The target is a putative pyridoxamine 5'-phosphate oxidase domain-containing protein from Microlunatus, possibly just one domain of it.

Target sequence: MTAHDYWLAMSRGAKIVELDRAESLRLLAAKKVGRLAFVHDGAPTVMPMNFTLAGDRIVFRTLAHGSGARAVDNPVAFEVDDIDDFLEAGWSVVVNGTAELLTEEELNQLREHAPEPWAEGPRTLFIAIPMDQVSGRQLVPR

The site spans the helix from R21 to A30, the strand and turn from T52 to D56, and the helix and loop from E106 to E116. The binder is a nanobody, numbered sequentially along its chain.

Starting nanobody: QVQLVETGGGLVQPGGSLRLSCTASGFSIKIFAMTWYRQAPGKQRELVAVILASGKDTNYTDSVRGRFTISRDNTKNMVYLQMNSLKPEDTAVYYCNVQGSESWGQGTQVTVSS

In silico complex, binder last:
Amino acid sequence: MTAHDYWLAMSRGAKIVELDRAESLRLLAAKKVGRLAFVHDGAPTVMPMNFTLAGDRIVFRTLAHGSGARAVDNPVAFEVDDIDDFLEAGWSVVVNGTAELLTEEELNQLREHAPEPWAEGPRTLFIAIPMDQVSGRQLVPR
Amino acid sequence: QVQLVETGGGLVQPGGSLRLSCTASGFSIKIFAMTWYRQAPGKQRELVAVILASGKDTNYTDSVRGRFTISRDNTKNMVYLQMNSLKPEDTAVYYCNVQGSESWGQGTQVTVSS
């Protein structure tokens, strides 16, 4: 059973509701981990990422030699969810955009304003995804 | 030295109002999304409201929409939650936080009882 088939099976006794931007952003803000999806060498790749909402964008870190660095300047999706198999309920929010390296000025603002030092080394890249295209879906039990 | 301190809680009758304040020290809230959460006894902590860095994008959980208003004052390094038309089910400890942070303050108790 694929992830698509799982959603279809779960929704047969439940109702799917499309969420507007404001509600999708609220749900996104409640989480600390998402999944970055991007194309690498012609294949889709998905990686879990800790993220924060800074400067009204999704911001996350990766290593310069890591596979997440391959997303820079390319179309990506960032997905956040909370799905309860027992309640047959949950939601998923997807943000589509182009992954961008933070500029030096943006990095300085993150470091200056953060409540705690970011875990980083000399090879750490900070990447942002603008939240221009946000879509959300909620599965509501009948 | 980094702290978020919530104040303004108290005992109030149903239908009453309270204004919660959150003071950040040791860091700046200016570029971060800020949140209010609440935790009632025996329940998980739940997100109540969110405000993005600019202060123009806000949203609320369904149970408080239209009754609560989140706001921020970046120059004072503060976040607020105006709570109107309070109901017994709003009884909880309320916490403010930077979105995505694991660091929590002590919270402020709000009790709504007849």

Every structure and change in binding described here comes from computation, with nothing measured at the bench.

## Mutant 1: S28N + S101A

The predicted effect of S28N + S101A is negative. In CDR1, N28 still touches target H113 but lacks the serine's hydrogen bond, and binder I31 also loses contact with that histidine. CDR3 position 101 stays peripheral. A looser hold on H113 is a plausible cause, though the mutations are not separated.

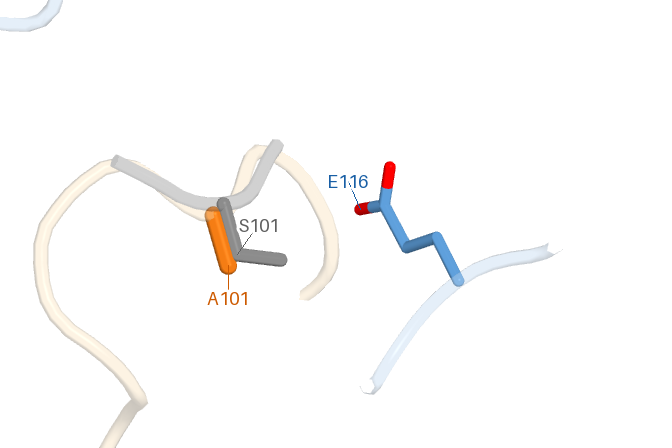
S101A near target E116, with the old side chain gray, the new one orange and target residues blue. Throughout, dashed lines are the polar contacts of just the one model drawn; the text counts only contacts that most of the models share.

## Mutant 2: T35I

T35I leaves predicted binding essentially unchanged. The CDR1 threonine has no consistent partner, whereas isoleucine reaches target A29, as binder L47 now does. This extra packing seems to add little, and T35 stays.

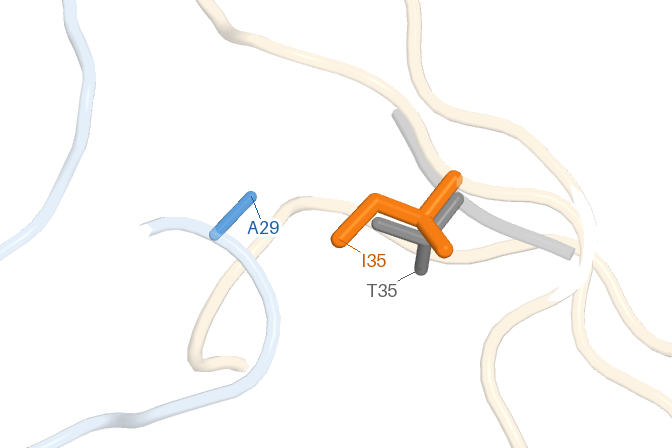
T35I beside target A29.

## Mutant 3: Q99Y

Q99Y is predicted to diminish binding sharply. In CDR3, Q99 hydrogen-bonds to target T52 and the backbone of target K31 and L53. The tyrosine mutant cannot be placed reliably, probably because a rigid ring cannot reproduce the slim amide's bonds.

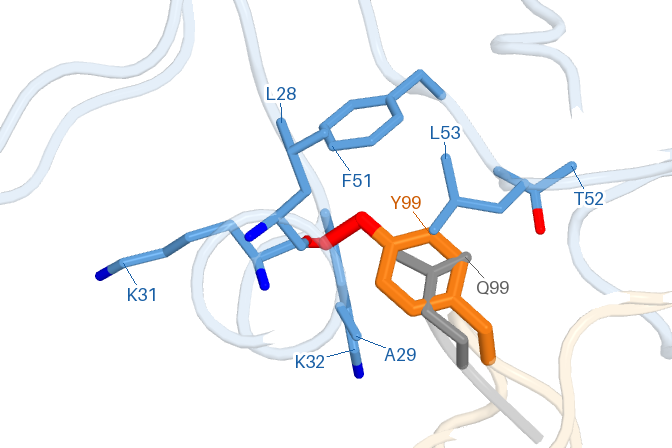
Q99Y among target A29, K31, T52 and L53.

## Mutant 4: S54R + N59R

S54R + N59R is expected to reduce affinity greatly. In CDR2, S54 only grazes target D56, while N59 hydrogen-bonds to target E23 and the A22 backbone. No dependable complex emerges. Arginine at 59 might be repelled by target R26, but either mutation could be responsible.

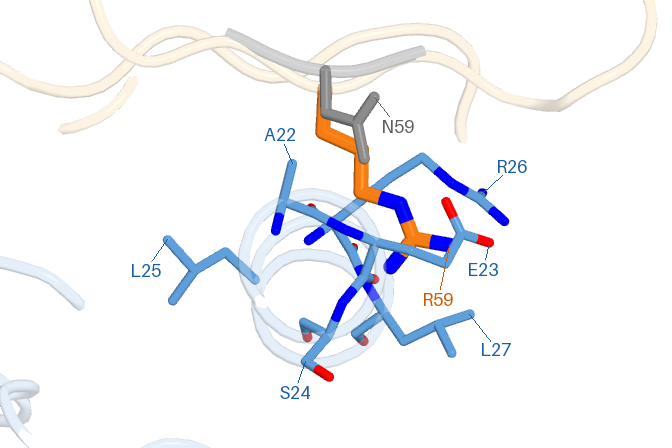
N59R laid onto the earlier design's pose, near target A22, E23 and R26.

## Mutant 5: A53H

For A53H, the predicted effect is negative. CDR2 A53 bonds to target D56 through its backbone. Histidine also bonds to D56 and touches target G55, but binder I31, F32 and L52 lose packing against target L110, A54 and D56, respectively. The ring may be nudging its neighbors away.

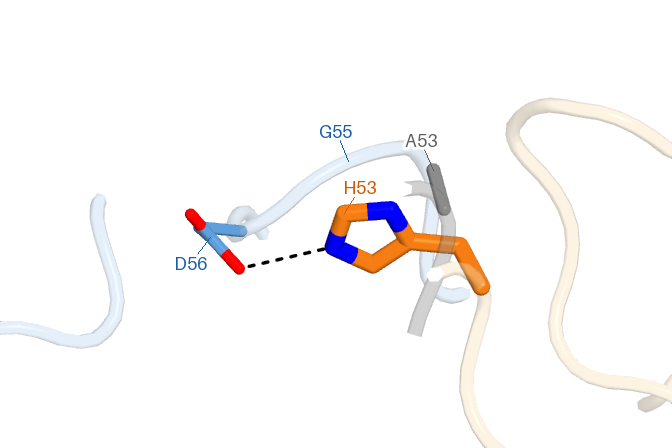
A53H at target G55 and D56.

## Mutant 6: A33Q

A33Q has a strongly negative predicted effect. CDR1 A33 lies against target L53, and their backbones hydrogen-bond. With glutamine the binding mode becomes uncertain, suggesting that so close an approach leaves no room for a long side chain.

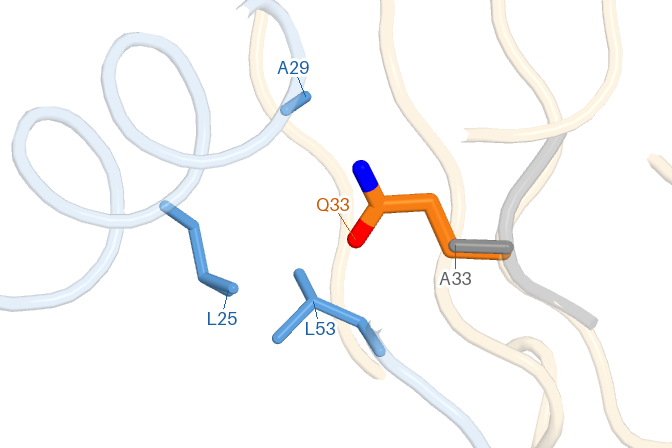
A33Q near target L25, A29 and L53.

## Mutant 7: D57E

D57E is predicted to boost binding. The CDR2 aspartate sits near the like-charged target D56. Glutamate keeps that neighbor, but its extra methylene lets it form a salt bridge with target R21, which likely outweighs binder N59 losing its bond to target E23. This mutant becomes the current lead.

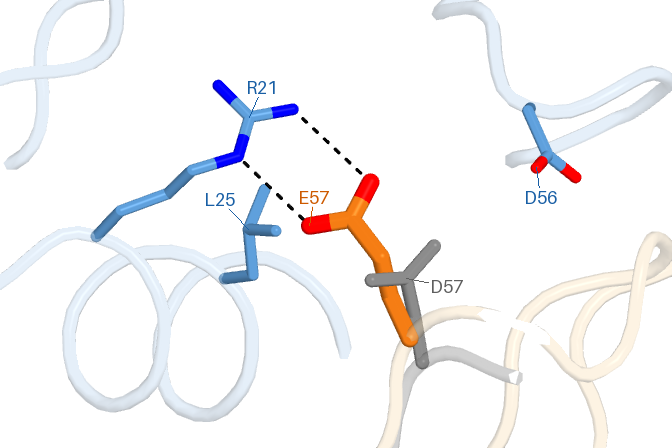
D57E with target R21, L25 and D56.

## Mutant 8: Q99M

Q99M is expected to reduce affinity relative to the current lead. Methionine retains the packing and the main-chain bond to target T52, and also touches target F51. It cannot make the amide's bonds to target K31, T52 and L53, so filling the space is apparently not enough.

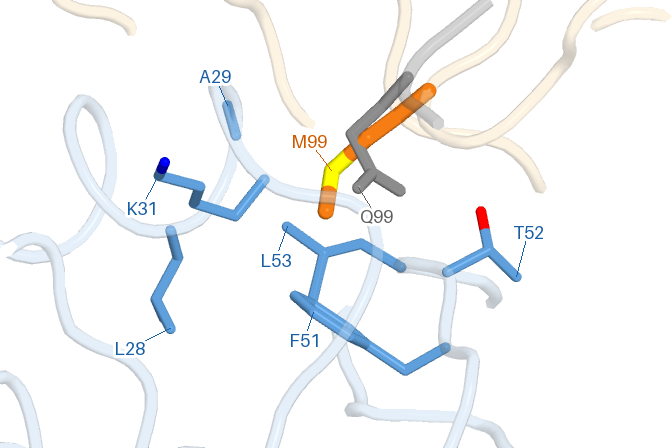
Q99M among target K31, F51, T52 and L53.

## Mutant 9: F32L

F32L is predicted to diminish binding. The CDR1 phenylalanine nestles among target A54, L110, H113, A114 and P115, while leucine reaches only H113. Binder V2 and F27 also leave target P115, suggesting that the ring seats this whole hydrophobic cluster.

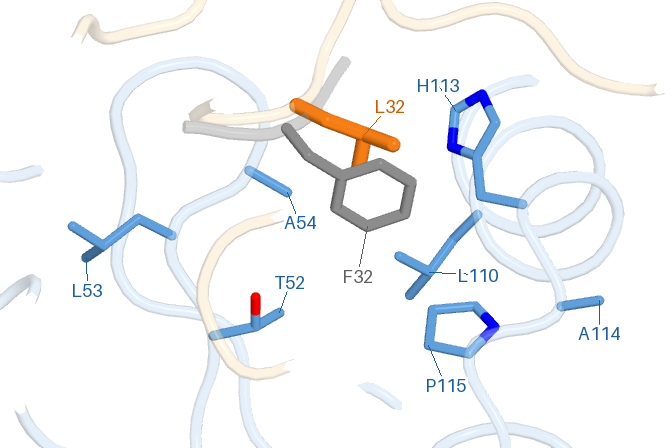
F32L amid target A54, L110, H113, A114 and P115.

## Mutant 10: K30R + A33Y

The predicted effect of K30R + A33Y is strongly negative, and no convincing complex forms. In CDR1, K30 merely brushes target H113, whereas A33 pairs with the target strand at L53. Given A33Q, crowding by tyrosine is the likelier explanation, though it is not tested alone.

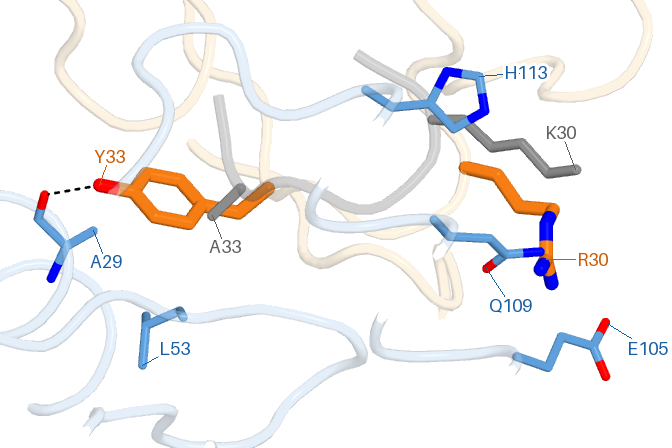
K30R and A33Y near target A29, L53, Q109 and H113.

## Mutant 11: A53L

A53L is expected to reduce affinity severely. Alanine lets the CDR2 backbone bond to target D56, but with leucine the nanobody finds no reliable position. A bulky nonpolar group probably fits poorly against this acidic turn.

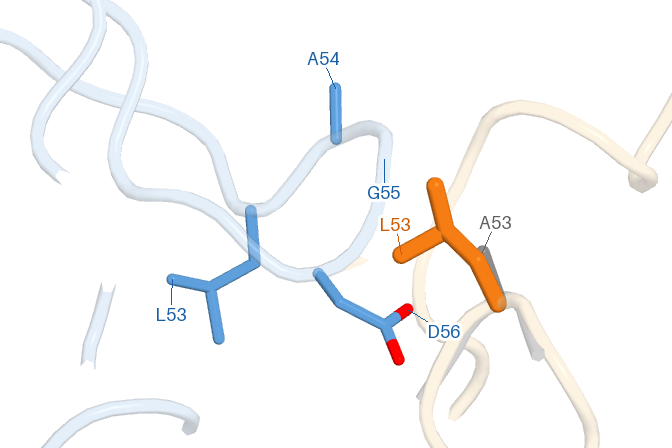
A53L laid onto the earlier design's pose, beside target G55 and D56.

## Mutant 12: N59Y

N59Y is expected to enhance affinity. It gives up the asparagine's bond to the target A22 backbone and lays a ring along target A22, L25 and R26. Binder L52 also gains contact with target M131. Broader packing may explain the improvement, and the current lead now carries D57E + N59Y.

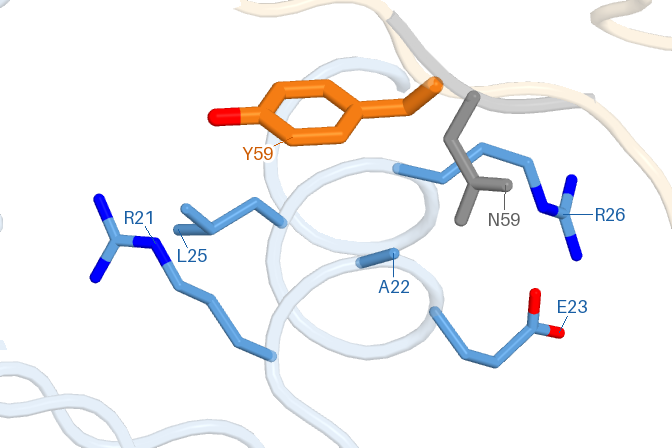
N59Y along target A22, L25 and R26.

## Mutant 13: A53F

A53F has a strongly negative predicted effect, with no trustworthy pose in which to find the backbone bond to target D56. Every larger residue tried here fares worse than alanine. Histidine may suffer least because it can itself bond to the aspartate.

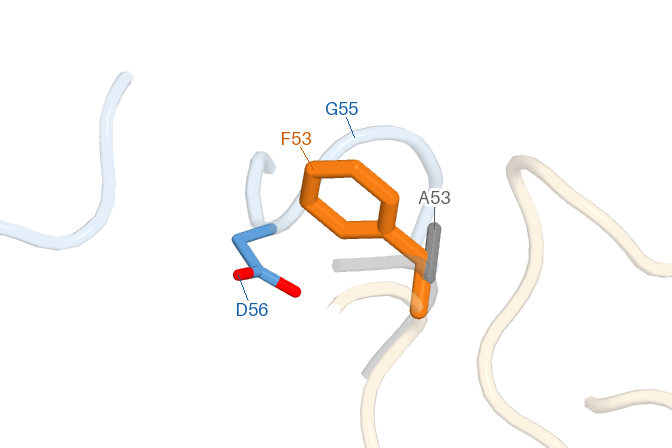
A53F beside target G55 and D56.

## Mutant 14: V50I

V50I is predicted to diminish binding greatly. Both valine and isoleucine at this CDR2 position rest on target A29, and the only loss is binder L52's contact with target M131. The contacts do not explain so large a drop.

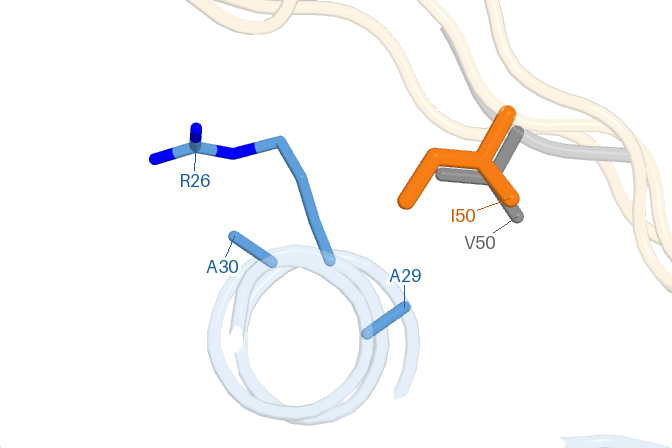
V50I near target R26, A29 and A30.

## Mutant 15: L52M + E102D

L52M + E102D makes no clear difference to predicted affinity. In CDR2, methionine stays against target D56 and exchanges target M131 for L53. In CDR3, aspartate preserves the salt bridge to target K32. Both positions seem to tolerate similar chemistry, and the current lead is retained.

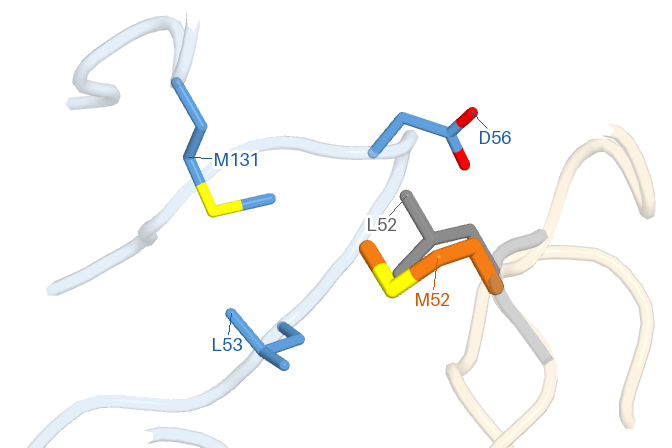
L52M with target L53, D56 and M131.

## Mutant 16: K30T + G100D

For K30T + G100D, the predicted effect is negative. CDR1 position 30 loses its faint contact with target Q109 and H113. In CDR3, where glycine hardly meets the target, D100 hydrogen-bonds to target T52 and W118, while binder R65 loses its salt bridge to target E23. Partly burying a carboxylate may cost more than the new bonds return, but neither mutation is isolated.

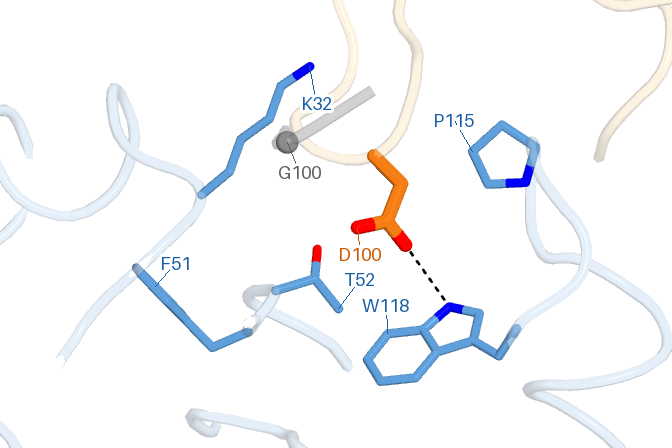
G100D among target T52, P115 and W118.

## Mutant 17: I31L + Q99Y

I31L + Q99Y is expected to reduce affinity drastically and gives no credible pose. It alters both CDR1 packing on the target helix around L110 and the CDR3 amide bonded around target T52. Q99Y alone was similarly damaging, so little can be inferred about leucine.

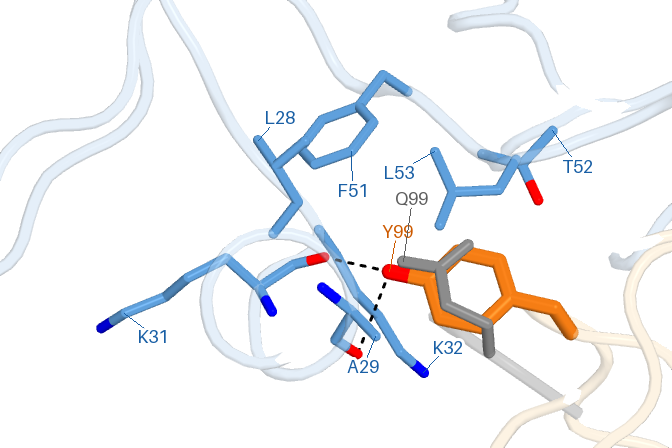
Q99Y near target K31, T52 and L53.

## Mutant 18: I31F + Y59S

I31F + Y59S is predicted to boost binding. CDR1 F31 keeps the backbone bond to target G55 and the packing on target Q109 and L110, leaves H113, and spreads onto target A54, G55, L102 and E106. In CDR2, serine gives up tyrosine's contact with target L25 but restores the bond to the target A22 backbone, while binder E57 now touches L25. Either change could drive the gain, and both are kept.

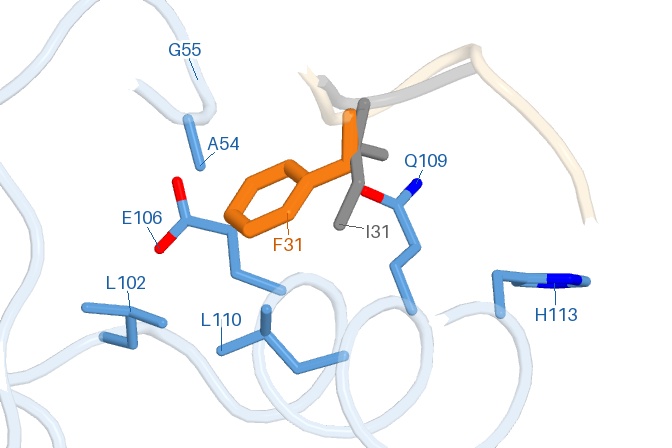
I31F among target A54, G55, L102, E106, Q109 and L110.

## The resulting design

This last mutant is the best overall. It carries I31F + D57E + N59S relative to the start and is predicted to bind far better, with a confidently modelled interface.

Final nanobody: QVQLVETGGGLVQPGGSLRLSCTASGFSIKFFAMTWYRQAPGKQRELVAVILASGKETSYTDSVRGRFTISRDNTKNMVYLQMNSLKPEDTAVYYCNVQGSESWGQGTQVTVSS

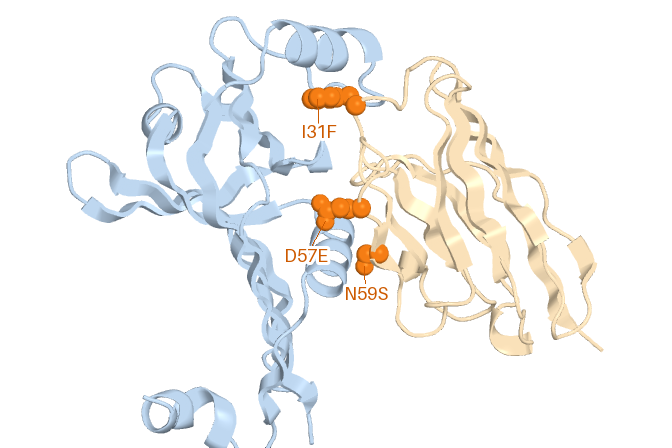
The final complex, with the target pale blue, the binder pale orange and side chains that differ from the start as orange spheres.

## What the target wants

The predictions favor close pairing with the target's T52 to D56 segment, with binder Q99 supplying an amide and alanines at binder positions 33 and 53 letting the backbone approach. Beside this, they favor an aromatic F32 against target L110 through P115. F31 extends that packing, although its benefit is seen only together with S59.

Around the edges, they favor glutamate at binder position 57 to reach target R21, and either acid at 102 is compatible with the salt bridge to target K32. Binder position 59 accommodates a tyrosine packed along the target helix or a small hydrogen-bonding serine.

The changes to avoid are bulk at binder positions 33 and 53, loss of the Q99 amide or F32 ring, and even the small step from valine to isoleucine at 50. Added contacts alone do not guarantee better predicted binding.